# Reshaping a nanobody against chloroplast RBCX1

The surface this nanobody covered was a largely helical patch of chaperonin-like RBCX protein 1 from flowering plants, where aromatic and aliphatic side chains lay among charged ones. Every structure and binding effect described here was computed, and none was measured.

The target sequence: MESSARILSPTQFPSLFSLPNLNRGNVFPVRPIKPRAFKPMRLHCSKMYVPGFGEASPESKAARNLHNFFTYVAVRIVTAQLESYNPEAYLELMEFLDRHSLNDGDKFLASLMRESSRHKALALRILEVRSAYCKNDFEWDNLKRLAFKMVSESNTRIMREYLTETSPSDTEK

The starting nanobody: QVQLVESGGGLVQAEGSLRLSCLVSGDTSGALSIGWYRQAPGKQREFVARISILGNLHYADSVRGRFTISKDNSKKTLYLQMGSLQPEDTAVYYCRLNKLNDYWGQGTQVTVSS

Structure prediction before any mutation:
Amino acid sequence: MESSARILSPTQFPSLFSLPNLNRGNVFPVRPIKPRAFKPMRLHCSKMYVPGFGEASPESKAARNLHNFFTYVAVRIVTAQLESYNPEAYLELMEFLDRHSLNDGDKFLASLMRESSRHKALALRILEVRSAYCKNDFEWDNLKRLAFKMVSESNTRIMREYLTETSPSDTEK
Amino acid sequence: QVQLVESGGGLVQAEGSLRLSCLVSGDTSGALSIGWYRQAPGKQREFVARISILGNLHYADSVRGRFTISKDNSKKTLYLQMGSLQPEDTAVYYCRLNKLNDYWGQGTQVTVSS
Repeated sequence: MESSARILSPTQFPSLFSLPNLNRGNVFPVRPIKPRAFKPMRLHCSKMYVPGFGEASPESKAARNLHNFFTYVAVRIVTAQLESYNPEAYLELMEFLDRHSLNDGDKFLASLMRESSRHKALALRILEVRSAYCKNDFEWDNLKRLAFKMVSESNTRIMREYLTETSPSDTEK
Repeated sequence: QVQLVESGGGLVQAEGSLRLSCLVSGDTSGALSIGWYRQAPGKQREFVARISILGNLHYADSVRGRFTISKDNSKKTLYLQMGSLQPEDTAVYYCRLNKLNDYWGQGTQVTVSS
């Protein structure tokens, strides 16, 4: 089973991008990553207040989680590519991963970049792939659709299970 | 979300064998790797063996030829077959699943007597 060449398709590494600035004083909305921004017609005027997020909006917290997910995806792509085409670099990256977690992707990349000149090259590759995946490969409209679907289906399932559990016909038999 | 439970550790004489198991529960999709690590008293945790996302097996030099990593997808269990055990293999052995969140088991003690 040949799998290595498929991971290294040129389309998996599109054009190089600078690191996105998530805290860029953005008067232009970050549309694709803000599912709640697609529900301005809710009962509470245009947007419900969500307590407990301090100064950060719920959308900002969700975007931070997605940002960390993009780092993880980039590491996944790079490790698979290195395992196929540069086993020495693969072992070097995996040794670093043995000592450092991906729980905080930016902290991971900052530490990787500072470990040595060879590790800096790995970090720069991961940054490039993260940017390219975010911009060119991630299906933003599909994320919105899936998020709405997951909430709707979960709400229905929870209510259905409750009604079945408390239904008189179930308790009669 | 993911829980890892190791078992199979114990006391064994040198040149003996043990088989460690790691029962994995929860969603393991998207893992970068799954593997075994160990920590001897007073030492840093070290890599033992892993299965990569491509399915390739990787071993630390100190265990190559003596240890075998495998998994059973139907039982959601990762195994480490340890042969030709030496006192230097004495350690707590940990199962690890590396994905967006890094998951570790509680560890299982392996003690190799001389």

Numbering ran sequentially along each chain, without an antibody numbering scheme. At the outset, the binder's CDR1 loop lay against target Tyr72 and Arg76, and CDR2 surrounded target Glu83. Binder Tyr37, Arg50 and Arg96 converged on target Asp98. Each candidate was built from the best design so far and compared with it.

## Leu100Met

Leu100Met, in CDR3, was favored by the calculation. Leucine had rested only on target Tyr72, whereas methionine also reached Asn68 and Phe69. Its longer, flexible chain probably fitted this aromatic patch better. The swap was kept.

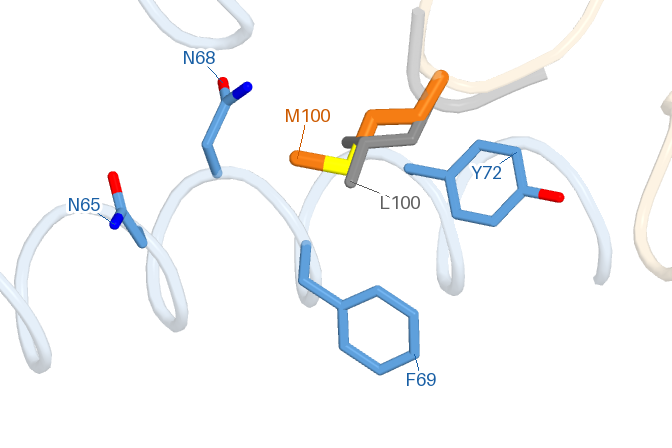
Leu100Met beside target Asn65, Asn68, Phe69 and Tyr72, with the old side chain gray, the new one orange and target residues blue. Here and below, any dashes link polar atoms that lie close in one sampled model; the text goes by what most predictions agree on, which may be fewer bonds.

## Arg96Gln/Asn101Tyr

Arg96Gln/Asn101Tyr made predicted binding far weaker. In CDR3, Arg96 had formed a salt bridge with target Asp98 and a hydrogen bond to the Leu97 backbone, while Asn101 merely grazed target Asn103. The candidate could not be placed reliably and was dropped. Losing arginine was a plausible cause, though the pair did not isolate it.

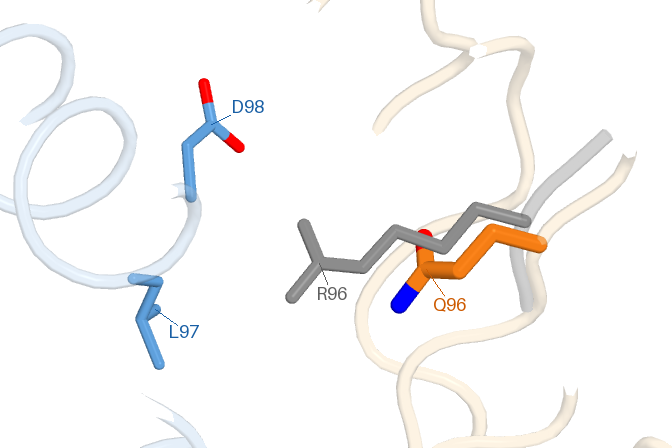
Arg96Gln near target Leu97 and Asp98.

## Gly30Lys/Asn98Asp

The calculation strongly disfavored Gly30Lys/Asn98Asp, which was discarded. The backbone of CDR1's Gly30 had hydrogen-bonded to target Tyr72 and Arg76, and CDR3's Asn98 had brushed target Leu97. No dependable pose emerged. Lysine beside an arginine, or a carboxylate beside a leucine, could each have been costly.

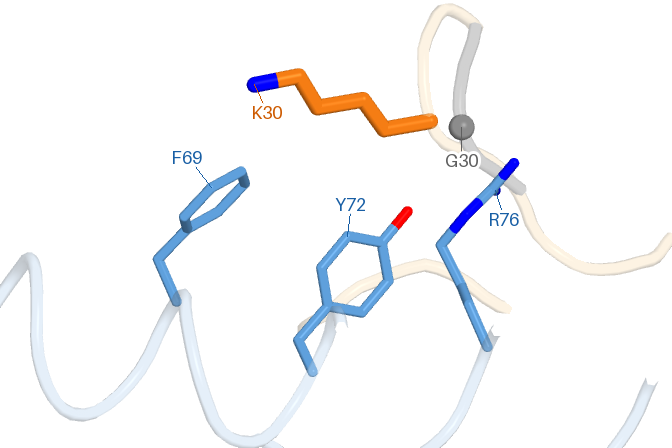
Gly30Lys laid onto the earlier pose, near target Phe69, Tyr72 and Arg76.

## Asn98Leu

With Asn98Leu, predicted binding was stronger. Where asparagine had hardly met target Leu97, leucine settled against it, suggesting that this spot preferred a nonpolar partner. Although binder Lys99 lost contact with target Tyr72, this became the best design so far.

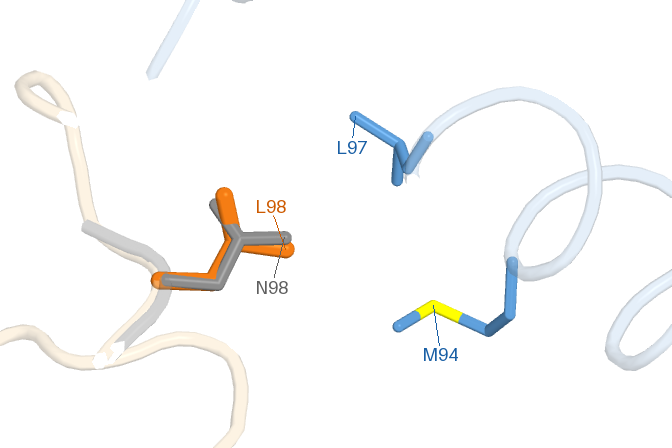
Asn98Leu near target Met94 and Leu97, with the old binder laid onto the new pose.

## Ser52Lys/His58Phe

Ser52Lys/His58Phe was heavily disfavored by the calculation. Both original CDR2 residues had hydrogen-bonded to target Glu83, and His58 had also leaned on target Tyr90. The candidate's placement was uncertain, but phenylalanine could not supply that hydrogen bond, and lysine may have been too long despite its complementary charge. Neither was kept.

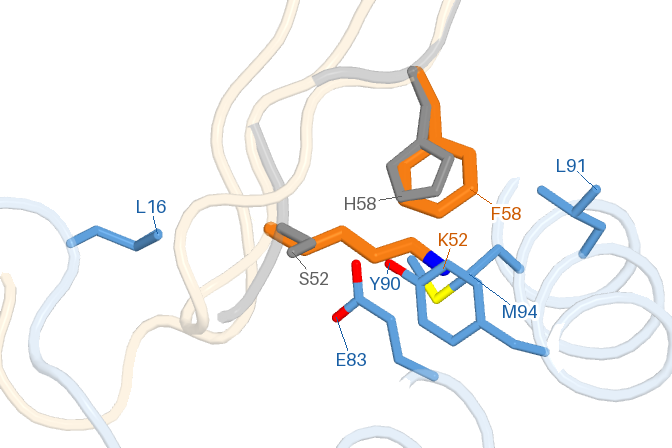
Ser52Lys/His58Phe laid onto the earlier pose, among target Leu16, Glu83, Tyr90, Leu91 and Met94.

## Leu32Pro/Asn56Ile

Predicted binding fell sharply with Leu32Pro/Asn56Ile. In CDR1, Leu32 had nestled against target Tyr72, Val75 and Arg76; proline only skimmed Tyr72 and Arg76. In CDR2, isoleucine still touched target Glu83 but lacked asparagine's hydrogen bond. The binder shifted, and its Lys99 regained target Tyr72. The pair was set aside, with neither swap singled out as the cause.

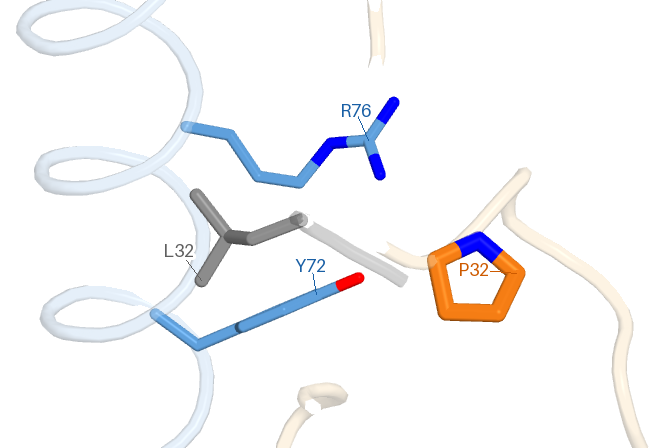
Leu32Pro near target Tyr72 and Arg76, with the old binder laid onto the new pose.

## Leu54Ile/Arg96Asn

Leu54Ile/Arg96Asn also gave much weaker predicted binding, and was dropped. CDR2's Leu54 had lain against target Ala80 and Glu83. Isoleucine branched closer to the backbone, and asparagine lacked the reach and charge that arginine had offered target Leu97 and Asp98. Either might have mattered, but there was no trustworthy pose to inspect.

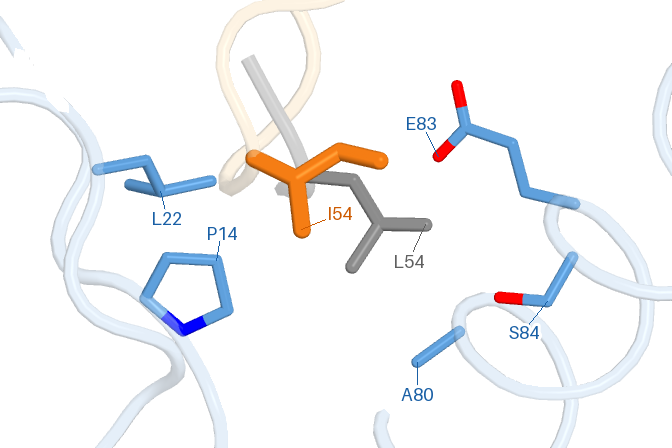
Leu54Ile laid onto the earlier pose, near target Pro14, Leu22, Ala80, Glu83 and Ser84.

## Leu32Gly/Arg96Lys

The calculation disfavored Leu32Gly/Arg96Lys. Glycine traded leucine's packing for a backbone hydrogen bond to target Tyr72. Lysine kept the salt bridge to target Asp98 but lost the bond to the Leu97 backbone. As the pose moved, binder Ala31, Ile53 and Leu98 lost contacts too. Preserving the charge had not sufficed for this pair, which went no further.

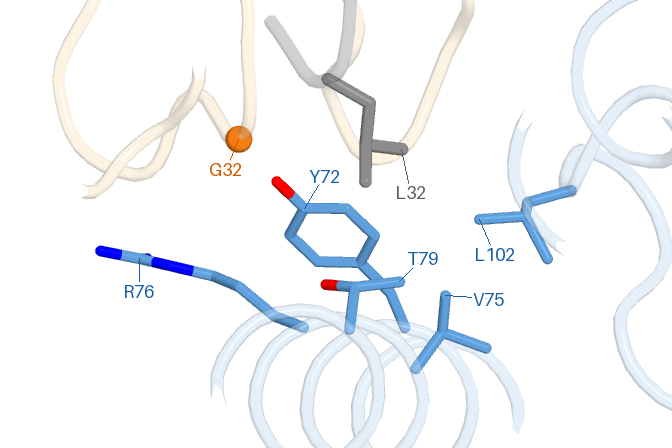
Leu32Gly near target Tyr72, Val75, Arg76, Thr79 and Leu102.

## Thr28Ile/Ser29Glu

Thr28Ile/Ser29Glu, in CDR1, strengthened predicted binding, and both swaps were carried forward. Thr28 had touched target Phe17, yet neither new residue held a steady contact, and Ser29 had held none. Binder Leu32 gained target Met94, while the backbones of binder Gly30 and Ala31 lost bonds to target Tyr72 and Arg76, respectively. These contacts did not clearly explain the gain.

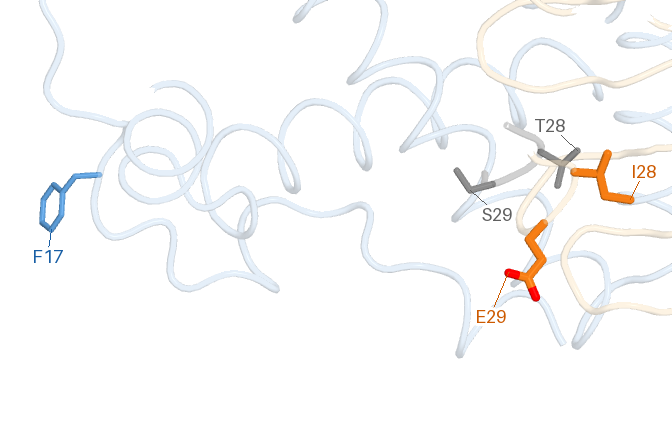
Thr28Ile/Ser29Glu with target Phe17.

## Gly30Met

Gly30Met left predicted binding about the same. Methionine made the same hydrogen bond to target Arg76 as glycine, presumably because that bond needed only the backbone. The best design so far retained glycine.

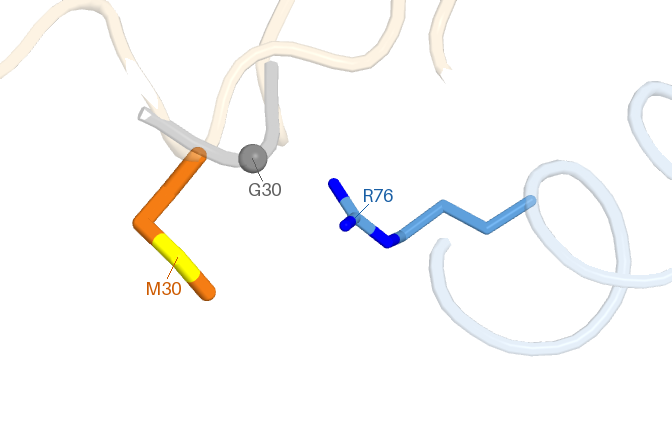
Gly30Met beside target Arg76.

## Leu54Phe

Predicted binding was weaker with Leu54Phe, so leucine stayed. The ring met the same target residues, Ala80 and Glu83. Elsewhere, CDR1 recovered its lost backbone bonds and binder Asp102 reached target Ser101, but binder Leu32 left target Met94. The extra bulk perhaps altered the seating without finding new partners of its own.

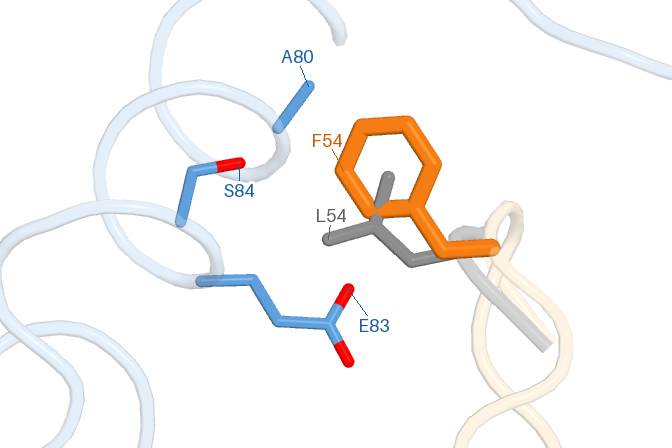
Leu54Phe near target Ala80, Glu83 and Ser84, with the old binder laid onto the new pose.

## Ser52Asn

Ser52Asn was strongly disfavored by the calculation and was not kept. Asparagine preserved serine's hydrogen bond to target Glu83 and added one to Tyr90. Despite other new contacts, however, binder Ile53 and Leu54 both left target Ala80, and binder Arg96 lost its salt bridge. The larger side chain may have pushed CDR2 off the helix.

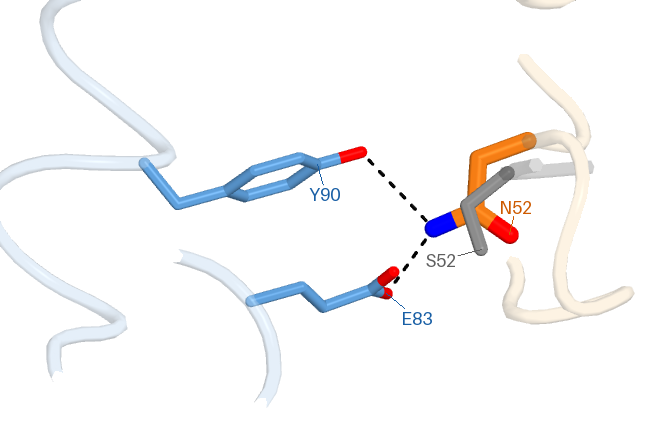
Ser52Asn beside target Glu83 and Tyr90.

## Arg96Ser

Arg96Ser weakened predicted binding. Serine, apparently too short, made no steady contact where arginine had engaged target Leu97 and Asp98. Binder Leu32 also lost target Met94, and added backbone bonds from binder Gly30 and Met100 did not compensate. Arginine remained, its value now shown by a single swap.

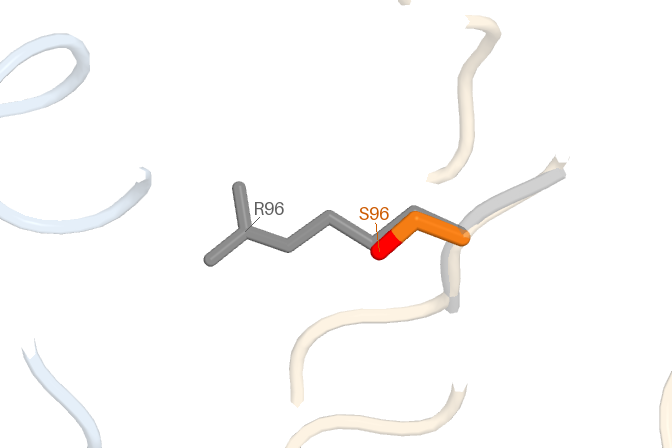
Arg96Ser, with the old binder laid onto the new pose and no target residue close enough to draw.

## Asn101Tyr

On its own, Asn101Tyr made little difference to predicted binding and was not adopted. Tyrosine pressed against target Asn103 more fully than asparagine had, but binder Leu54 lost target Ala80 and binder Arg96 lost its salt bridge. The result suggested that Arg96Gln had been the costly half of the earlier pair.

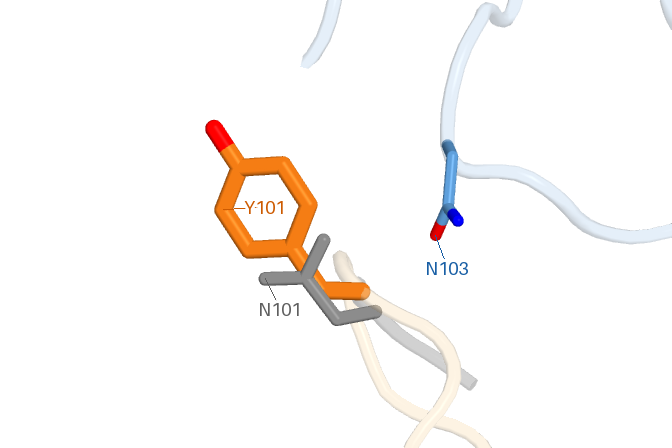
Asn101Tyr beside target Asn103.

## Leu32Pro/Leu57Pro

The calculation favored Leu32Pro/Leu57Pro, and both swaps were kept. Pro32 held on to target Tyr72 and Arg76 while giving up Val75 and Met94. Position 57, in CDR2, had no steady contact before or after. Binder Arg96 exchanged its salt bridge for a bond to the target's His100 backbone, while binder Phe47 and Lys99 gained target Asp98 and Tyr72, respectively. The prolines may have stiffened the loops, though neither could be credited alone. Their success cast suspicion on Asn56Ile in the earlier pairing, albeit in a different background.

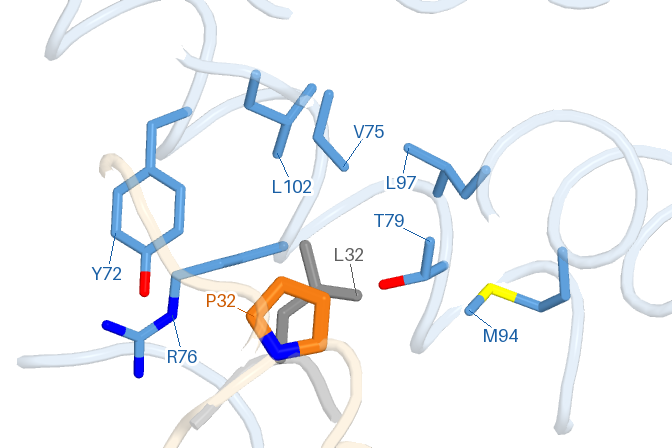
Leu32Pro among target Tyr72, Val75, Arg76, Thr79, Met94, Leu97 and Leu102.

## What the predictions favored

The overall best design carried Thr28Ile/Ser29Glu/Leu32Pro/Leu57Pro/Asn98Leu/Leu100Met. Its interface was modelled with confidence, and its predicted binding was far stronger than at the start.

Its sequence: QVQLVESGGGLVQAEGSLRLSCLVSGDIEGAPSIGWYRQAPGKQREFVARISILGNPHYADSVRGRFTISKDNSKKTLYLQMGSLQPEDTAVYYCRLLKMNDYWGQGTQVTVSS

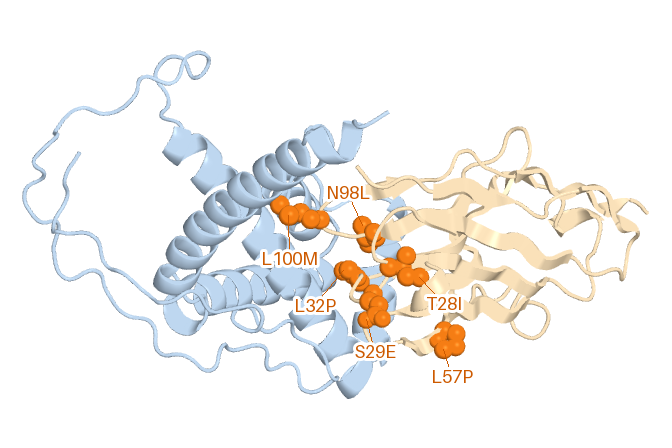
The final complex, with the target pale blue, the binder pale orange and side chains that differ from the start as orange spheres.

The predictions favored nonpolar CDR3 side chains on the target's hydrophobic patches: Met100 against Phe69 and Tyr72, and Leu98 against Leu97 and Leu102. Around target Glu83, they favored keeping the binder's hydrogen-bonding Ser52, Asn56 and His58, with aliphatic Ile53 and Leu54 against target Ala80.

Binder Tyr37 and Arg50, both untested, paired with target Asp98. Binder position 96 did best as arginine, able to reach the target's backbone even without a salt bridge. Target Arg76 took a backbone bond from binder position 30 and packing from position 32, where leucine or proline could serve.

The calculations argued against enlarging binder Ser52, putting a ring at 54, shortening Arg96 or, less certainly, removing the polar groups facing target Glu83.